Interviewer: The target is a RING-type domain-containing protein from Dreissena polymorpha: MVMERNQQPPVQRFRAPGNLPALSSSLLCLTCKQRPSIMLLLPCSHLAVCDQCARTTELCPRCTRPVMCIIRTVIL

The starting antibody Fv, numbered sequentially along each chain, is: VH: QVQLVESGAEVKKPGSSVKVSCKASGGSFDDSLFSWVRQAPGRGLEWMGRFIPKADDANYAQNFPGRVTITADKSTSTVYMELRSLTSDDTAVYYCARRFLHSHSEVWGQGTMVTVSS VL: AIRMTQSPSTLSASVGDRVTITCRASQTIDEYLAWYQQKPGKAPKLLIYDADTLESGVPSRFSGSGSGTEFTLTISSLQPDDFATYYCQQKHVSLPRTFGQGTRLEIK

A model of the two together, with the target as the first chain:
């Protein structure tokens, strides 16, 4: 199922597959819901928090596993 | 109000163990990170380990190999630090500290003096 | 484990002086650095987190800077209440939260 959001994207050929109306919510930091998730949490491998929220992230907000390493990714 | 109250001072013999308690009040116990830090008289601060109740997860400094255990009792909102195989080098004040998982702010206990002597 | 080295070990200064204390990490810790103040018989007090952010209630004469491996704590105009021992601590989530050995700031 494409997420059943009521957003009307412009032409679908611009949209990443079915996910764009929820892009801001699915790609946003799970902690603050405001900034992009650019920080990869290990060992769980979730891309789940923004740079700011990573500074207090001890447990992954997606899976609650303890975080052992945080890697900044480059997402454009 | 957020507070940490530690157990009272202890005098121990070499080779024994000590278990210091840290009772937390205020806020969510589960949404906390608890740390233990000690300080020998006239010496610097030494991080011993931390415990996260929500994950039931502990992580320890390597300079206490196999000697430290941090546990908690959620029903009493109390964290414990047990240090085994005591020597006179373990004479120190033992502090607990608490940070909520979403904050940088910290609360510290008053410290527990542990004296190890023959 | 990451070694945290503070300099100087002891610093003598007068009221009104500007002082700087340095903390060096043996490997990069990005900005995950805290500064603490401790007075005799008291628990440490958090002053600065994330290298440069003041904890609530801390006077603005305290400031922090640095990233990676080199960090400084600056007190712009010493007050009598500032004579204490200062510790840095690296707070990288993946590592033991190692303290520097401390810097004792005393009256000249």
């Amino acid at each position: 199922m494409v997420m059943e959001r009521n957003q009307q994207p412009p032409v679908q050929r611009f949209r990443a597959p079915g996910n764009l109306p929820a892009l801001s919510s699915s790609l946003l930091c799970l902690t603050c819901k405001q900034r992009p998730s650019i920080m990869l949490l290990l060992p769980c491998s979730h891309l789940a928090v923004c740079d700011q929220c990573a500074r207090t992230t001890e447990l992954c907000p997606r899976c609650t596993r303890p975080v052992m390493c945080i890697i900044r990714t480059v997402i454009l | 109000q957020v507070q940490l109250v530690e157990s009272g001072a202890e005098v121990k013999k070499p080779g024994s163990s000590v278990k210091v308690s840290c009772k937390a009040s205020g806020g969510s116990f589960d949404d906390s990170l608890f740390s233990w830090v000690r300080q020998a008289p006239g010496r610097g601060l030494e991080w011993m380990g931390r415990f996260i109740p929500k994950a039931d997860d502990a992580n320890y400094a390597q300079n206490f190999p196999g000697r430290v255990t941090i546990t908690a009792d959620k029903s009493t909102s109390t964290v414990y630090m047990e240090l085994r195989s005591l020597t006179s080098d373990d004479t120190a004040v033992y502090y607990c500290a608490r940070r909520f998982l979403h904050s940088h702010s910290e609360v510290w206990g008053q410290g527990t003096m542990v004296t190890v002597s023959s | 484990a990451i070694r945290m080295t503070q300099s100087p070990s002891t610093l003598s200064a007068s009221v009104g002086d500007r002082v700087t204390i340095t903390c060096r990490a043996s490997q990069t810790i990005d900005e995950y650095l805290a500064w603490y103040q401790q007075k005799p018989g008291k628990a440490p007090k958090l002053l600065i987190y994330d290298a440069d952010t003041l904890e609530s209630g801390v006077p603005s004469r305290f400031s922090g800077s640095g990233s990676g491996t080199e960090f400084t704590l600056t007190i712009s105009s010493l007050q009598p209440d500032d004579f204490a021992t200062y510790y840095c601590q690296q707070k990288h989530v993946s590592l033991p939260r190692t303290f520097g050995q401390g810097t004792r700031l005393e009256i000249k």

Designer: Every structure and change in binding here is a computed prediction, not a measurement.

Interviewer: Is the mutant with VH His102Asn, VL Glu31Arg and VL Tyr32Asn predicted to bind better than the start, worse, or the same?

Designer: Better, and it becomes the baseline. VH residue 102 trades a faint contact with target Thr56 for packing on Thr31. VL residue 31 loses its salt bridge to target Arg55, though both new VL side chains pack there. The pose shifts, bringing VL Val93 against target Arg55 and Thr57. No single replacement can take the credit.

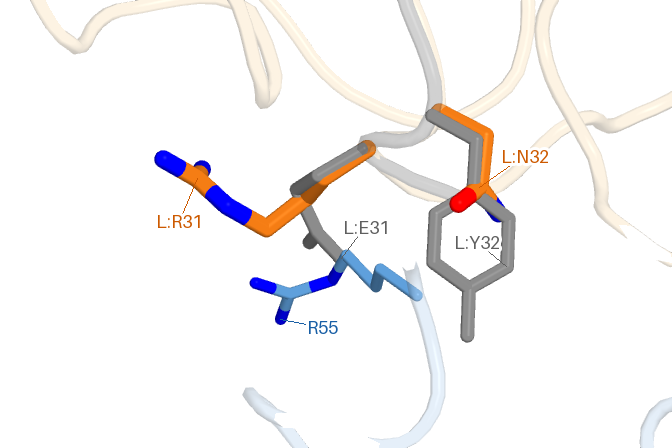
VL Glu31Arg and Tyr32Asn by target Arg55, overlaid on the new pose, with old side chains gray, new ones orange and target residues blue. Each close-up shows one of several predicted models, with close polar atoms joined by dashes; a bond that most other predictions lack is treated as absent in the text.

Interviewer: If the binder carried VL Ser94Tyr, would binding get stronger?

Designer: Yes, it is predicted to, and the replacement is kept. In CDR-L3, serine meets only target Met68, whereas tyrosine covers Val67, Met68, Cys69 and Ile70. A broad ring plausibly suits this hydrophobic stretch, most of it strand.

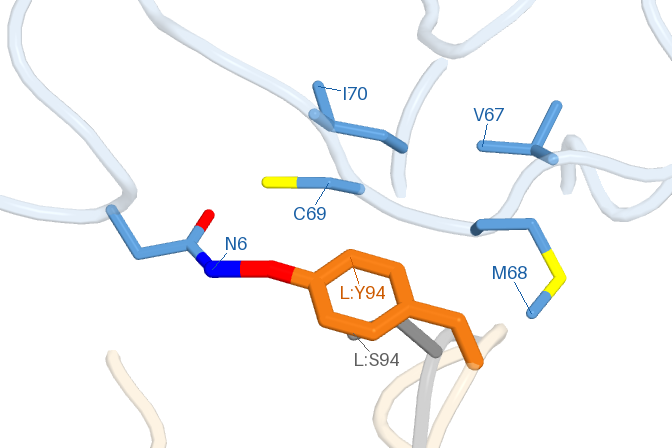
VL Ser94Tyr, overlaid on the new pose, beside target Val67 through Ile70.

Interviewer: Do VH Lys54Val, VH Arg99Glu and VL Val93Ile leave binding unchanged?

Designer: No, predicted binding drops sharply. In the baseline, VH Lys54 rests on target Leu59, VH Arg99 forms a salt bridge with target Glu58, and VL Val93 lies along target Arg55 through Glu58. The mutant cannot be placed reliably. Repulsion between the two glutamates is a plausible cause, but is not isolated.

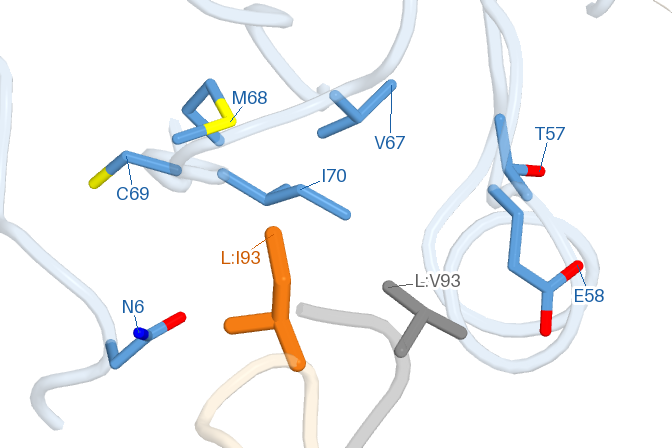
VL Val93Ile, laid onto the earlier pose, near target Thr57, Glu58 and Val67 through Ile70.

Interviewer: Does the binder do better with VL Asp30Tyr?

Designer: No, it is predicted to do far worse. This CDR-L1 aspartate sits near the like charge of target Asp51, while tyrosine reaches target Gln7 and Gln8. The binder shifts, separating VL Asn32 from target Arg55 and VL Val93 from target Thr56. That may outweigh any relief from repulsion.

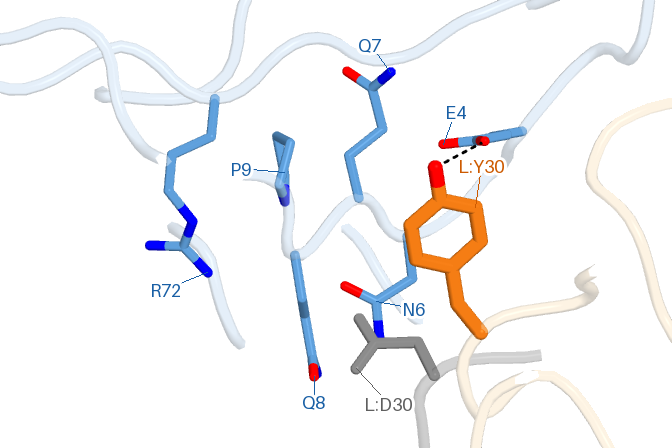
VL Asp30Tyr with target residues including Gln7 and Gln8.

Interviewer: Would you expect VL Val93Ile alone to destabilise the complex?

Designer: Yes, the modelled complex is less stable. Isoleucine leaves valine's place along target Arg55 through Glu58 for Cys69 and Ile70, and VL Tyr94 loses target Val67. Even one extra carbon seems hard to accommodate.

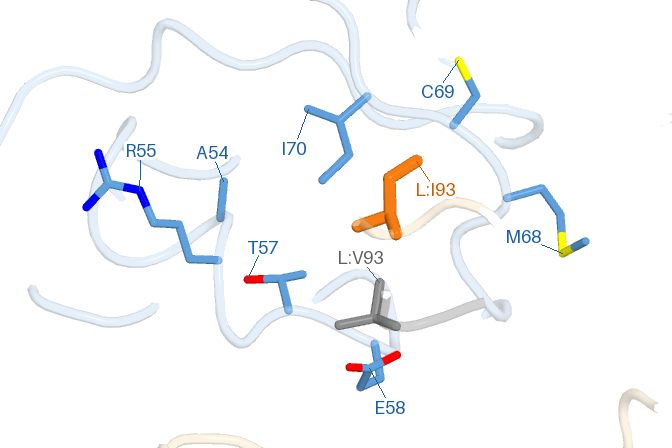
VL Val93Ile with target Arg55, Thr57, Glu58, Cys69 and Ile70.

Interviewer: Is VL Tyr94Glu predicted to improve on the baseline?

Designer: No, it is a step backward. Glutamate only grazes target Met68 and Cys69, and in the shifted pose VL Val93 loses target Thr56 and Glu58. A charged side chain seems a poor substitute for a ring on this hydrophobic surface.

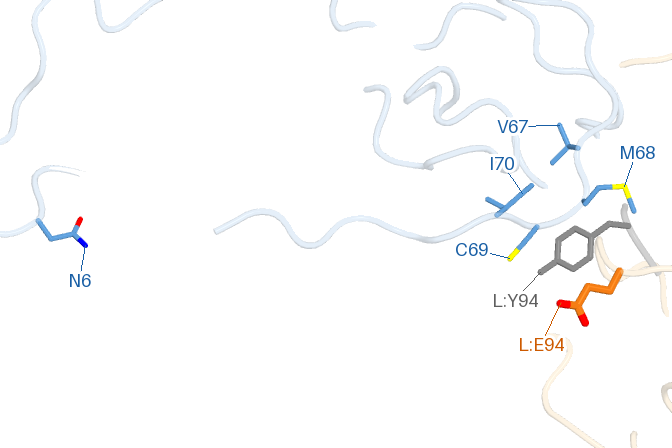
VL Tyr94Glu beside target Val67 through Ile70.

Interviewer: Is VL Tyr94Thr better, worse, or the same?

Designer: Worse, by prediction. Threonine just brushes target Met68, and the pose moves, taking VH Ile52 off target Glu58. Since serine, glutamate and threonine all trail tyrosine, lost coverage is a likelier common cause than charge.

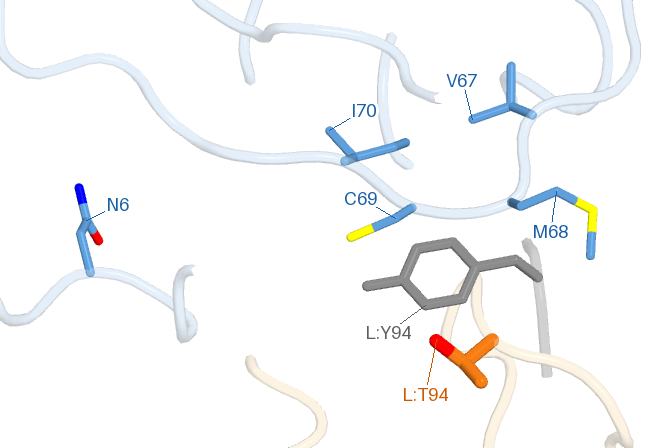
VL Tyr94Thr beside target Val67 through Ile70.

Interviewer: Would VL Asp50Glu with VL Tyr94Phe strengthen binding?

Designer: No, predicted binding weakens greatly. Yet glutamate keeps the CDR-L2 salt bridge to target Arg55, and phenylalanine covers the same stretch as tyrosine. VL Asn32 does lose target Arg55, but the contacts hardly explain so large a drop. The longer acid, the missing hydroxyl or both could matter.

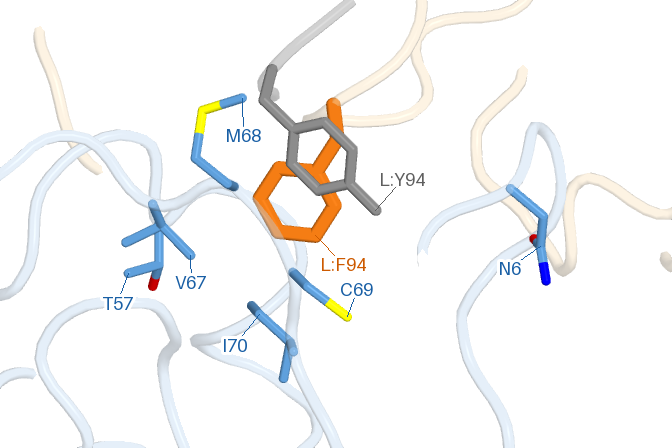
VL Tyr94Phe with target Thr57 and Val67 through Ile70.

Interviewer: Does VL Val93Asp leave binding unchanged?

Designer: No, computed binding falls steeply. Aspartate gives up the packing along target Arg55 through Glu58 and merely skims Arg5 and Gln7 in an altered pose. An acid is probably unwelcome in a packed site beside target Glu58.

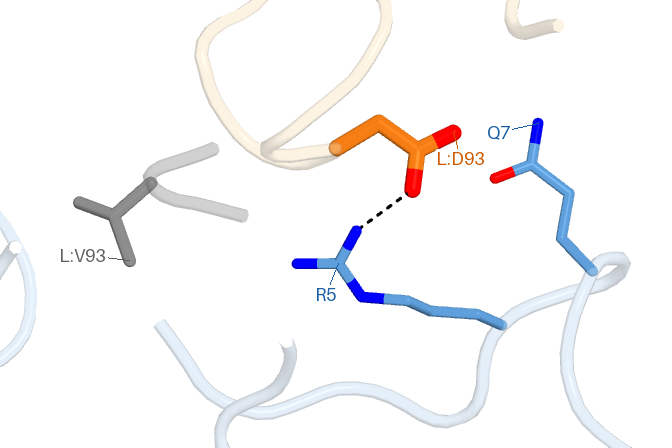
VL Val93Asp, overlaid on the new pose, with target Arg5 and Gln7.

Interviewer: Is binding better with VH His104Asp and VL Lys91Arg?

Designer: No, it is predicted to be worse. VH residue 104, in CDR-H3, exchanges packing on target Thr56 for a salt bridge to Arg55. VL residue 91 loses its faint touch on target Arg55, and VL Asn32 loses its packing there. The new charge pair apparently fails to repay those losses.

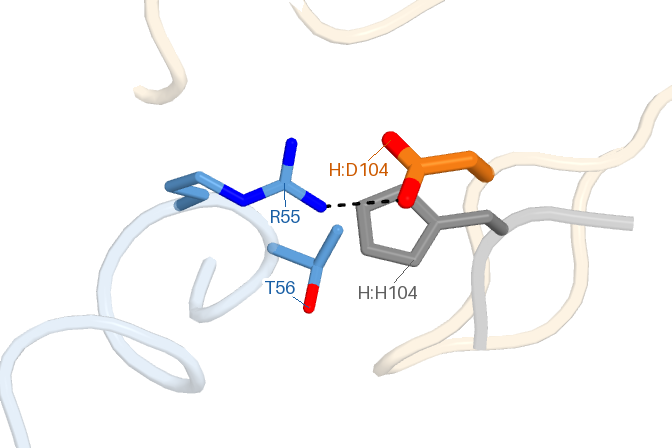
VH His104Asp with target Arg55 and Thr56.

Interviewer: Would you expect VH Leu33Met with VL His92Ile to destabilise the complex?

Designer: No, the complex is predicted to be stabilised, and this mutant becomes the baseline. In CDR-H1, methionine lies against target Glu58 just as leucine does, while VL residue 92 makes no consistent target contact in either form. The contacts don't explain the gain or show which replacement supplies it.

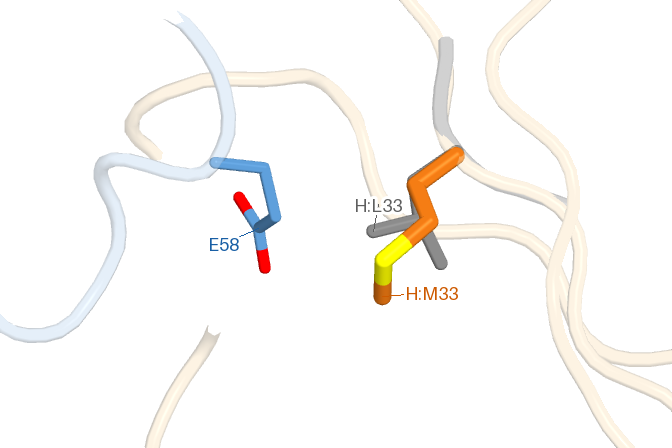
VH Leu33Met beside target Glu58.

Interviewer: Is VL Asp50Glu with VL Val93His a predicted improvement?

Designer: No, a large step backward. VL residue 50 keeps its packing and salt bridge with target Arg55. Histidine retains target Glu58 but swaps Thr56 and Thr57 for Val67 and Ile70, both of which VL Tyr94 loses as the pose shifts. Histidine may crowd its neighbour, though the glutamate could also contribute.

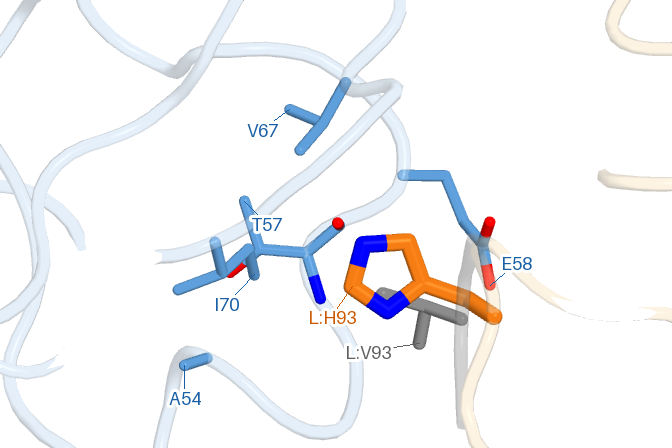
VL Val93His, overlaid on the new pose, with target Thr57, Glu58, Val67 and Ile70.

Interviewer: Is VL Asn32Asp better, worse, or the same?

Designer: About the same in predicted binding, so asparagine stays. Aspartate keeps the packing on target Arg55 and adds a salt bridge, while VL Asp30 pairs with target Arg72. However, VL Asp50 stops packing on target Arg55. That loss and the cost of stripping water from charges may cancel the gains.

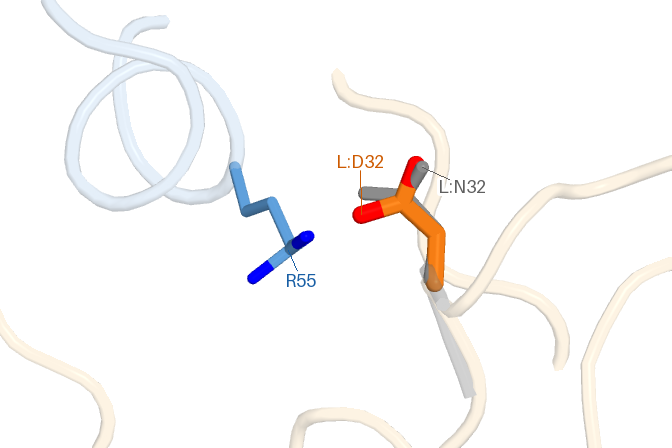
VL Asn32Asp beside target Arg55.

Interviewer: Would VH Leu101Ile with VL Tyr94Trp make binding stronger?

Designer: No, it is expected to weaken instead. Isoleucine settles against target Leu59, which leucine only brushes. Tryptophan keeps target Met68 through Ile70 but trades Val67 for Pro9, and the shifted pose puts VH Arg50 near the like charge of target Arg5. The ring may be too large, though its effect is not isolated.

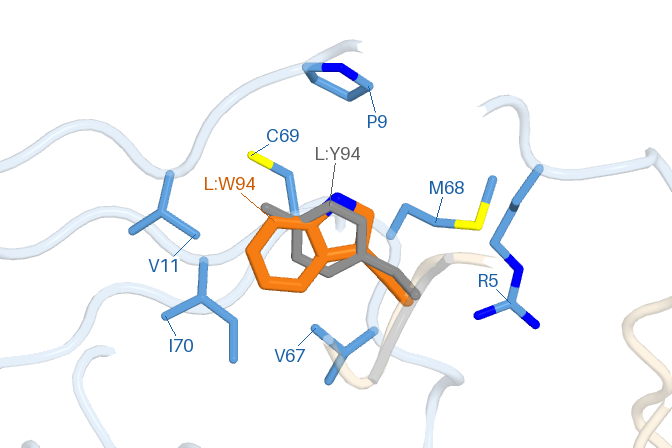
VL Tyr94Trp, overlaid on the new pose, with target Arg5, Pro9 and Val67 through Ile70.

Interviewer: Does VL Val93Tyr leave binding unchanged?

Designer: No, predicted binding goes far down. Like histidine, tyrosine leaves target Thr56 and Thr57 for Val67 and Ile70, the pose moves, and VL Tyr94 loses target Val67. Each larger side chain tried here seems to intrude on its neighbour's patch.

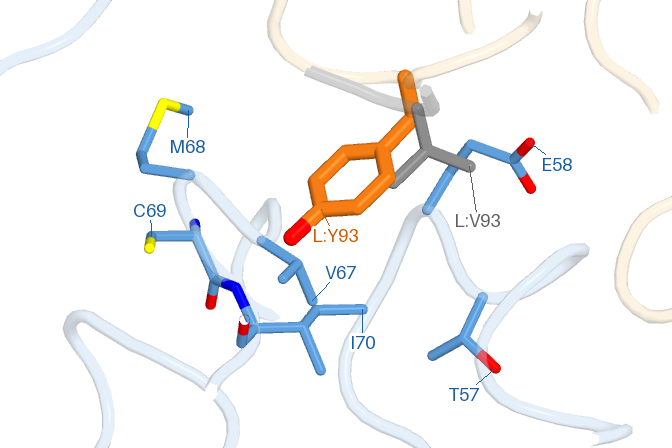
VL Val93Tyr, overlaid on the new pose, with target Thr57, Glu58 and Val67 through Ile70.

Interviewer: Does the binder do better with VH Asn102His?

Designer: No, the prediction is about the same, and the baseline stands. Both side chains rest on target Thr31. This reversion suggests that the first mutant's gain owes more to its VL replacements, although the background now differs.

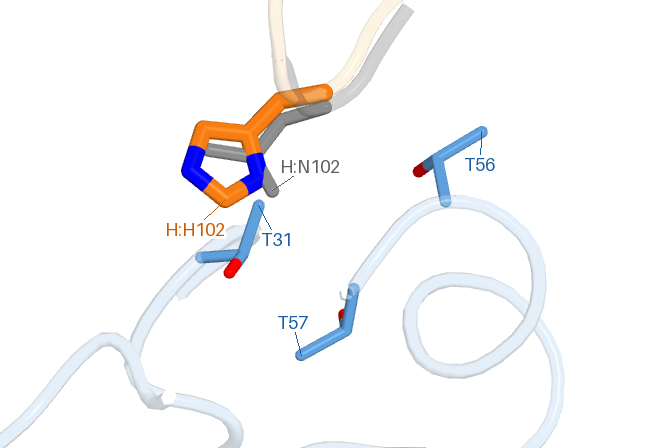
VH Asn102His with target Thr31, Thr56 and Thr57.

Interviewer: Would you expect VH Ala55Asp to destabilise the complex?

Designer: Yes, severely, according to the prediction. This CDR-H2 alanine nestles against target Leu59 and Pro66. No reliable pose emerges for the mutant, so I can only infer that a larger, charged side chain fits badly against that nonpolar pair.

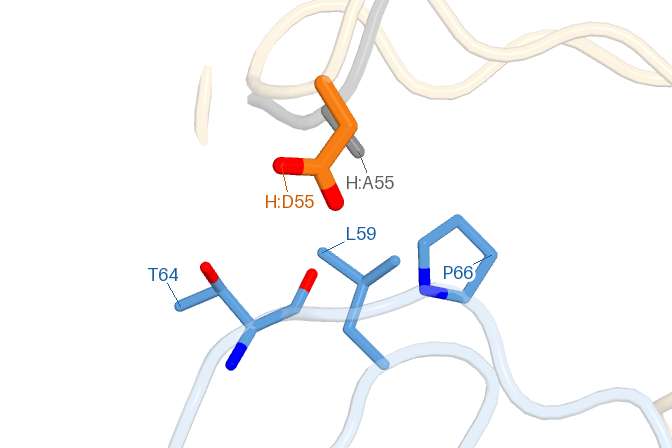
VH Ala55Asp, laid onto the earlier pose, with target Leu59, Thr64 and Pro66.

Interviewer: Which design is best overall?

Designer: The one carrying VH Leu33Met and His102Asn with VL Glu31Arg, Tyr32Asn, His92Ile and Ser94Tyr. It is predicted to bind far better than the start, with a confidently modelled interface: VH: QVQLVESGAEVKKPGSSVKVSCKASGGSFDDSMFSWVRQAPGRGLEWMGRFIPKADDANYAQNFPGRVTITADKSTSTVYMELRSLTSDDTAVYYCARRFLNSHSEVWGQGTMVTVSS VL: AIRMTQSPSTLSASVGDRVTITCRASQTIDRNLAWYQQKPGKAPKLLIYDADTLESGVPSRFSGSGSGTEFTLTISSLQPDDFATYYCQQKIVYLPRTFGQGTRLEIK

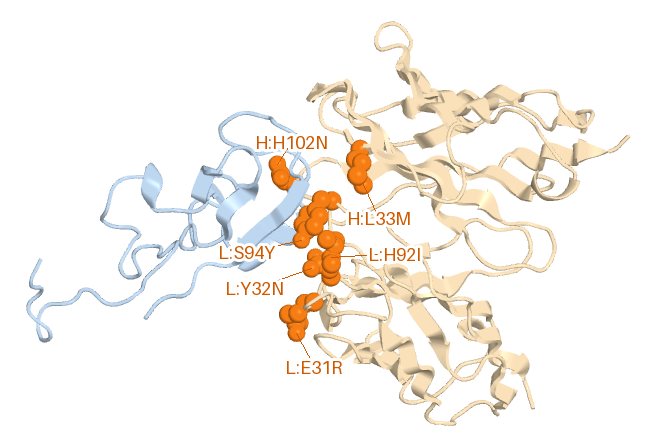
The final complex, target pale blue and binder pale orange, with side chains that differ from the start as orange spheres.

Interviewer: What does this target want from a binder?

Designer: The predictions favor a small hydrophobic residue beside an aromatic one in CDR-L3: VL Val93 on target Thr56 through Glu58, and VL Tyr94 across target Val67 through Ile70. Target Glu58 takes salt bridges from VH Arg99 and VL Arg97, with packing from VH Met33 and Ile52. Target Arg55 pairs with VL Asp50 and packs against VL Arg31 and Asn32. Target Leu59 and Pro66 appear to suit the small, nonpolar VH Ala55, while VH position 102 accepts asparagine or histidine.

The predictions disfavor extra bulk or an acid at VL 93, small polar or acidic residues at VL 94, tyrosine at VL 30 and aspartate at VH 55. VL Asp50Glu and VH Arg99Glu are suspect, though seen only in combinations. Preserving the existing packing looks more useful than adding salt bridges to target Arg55.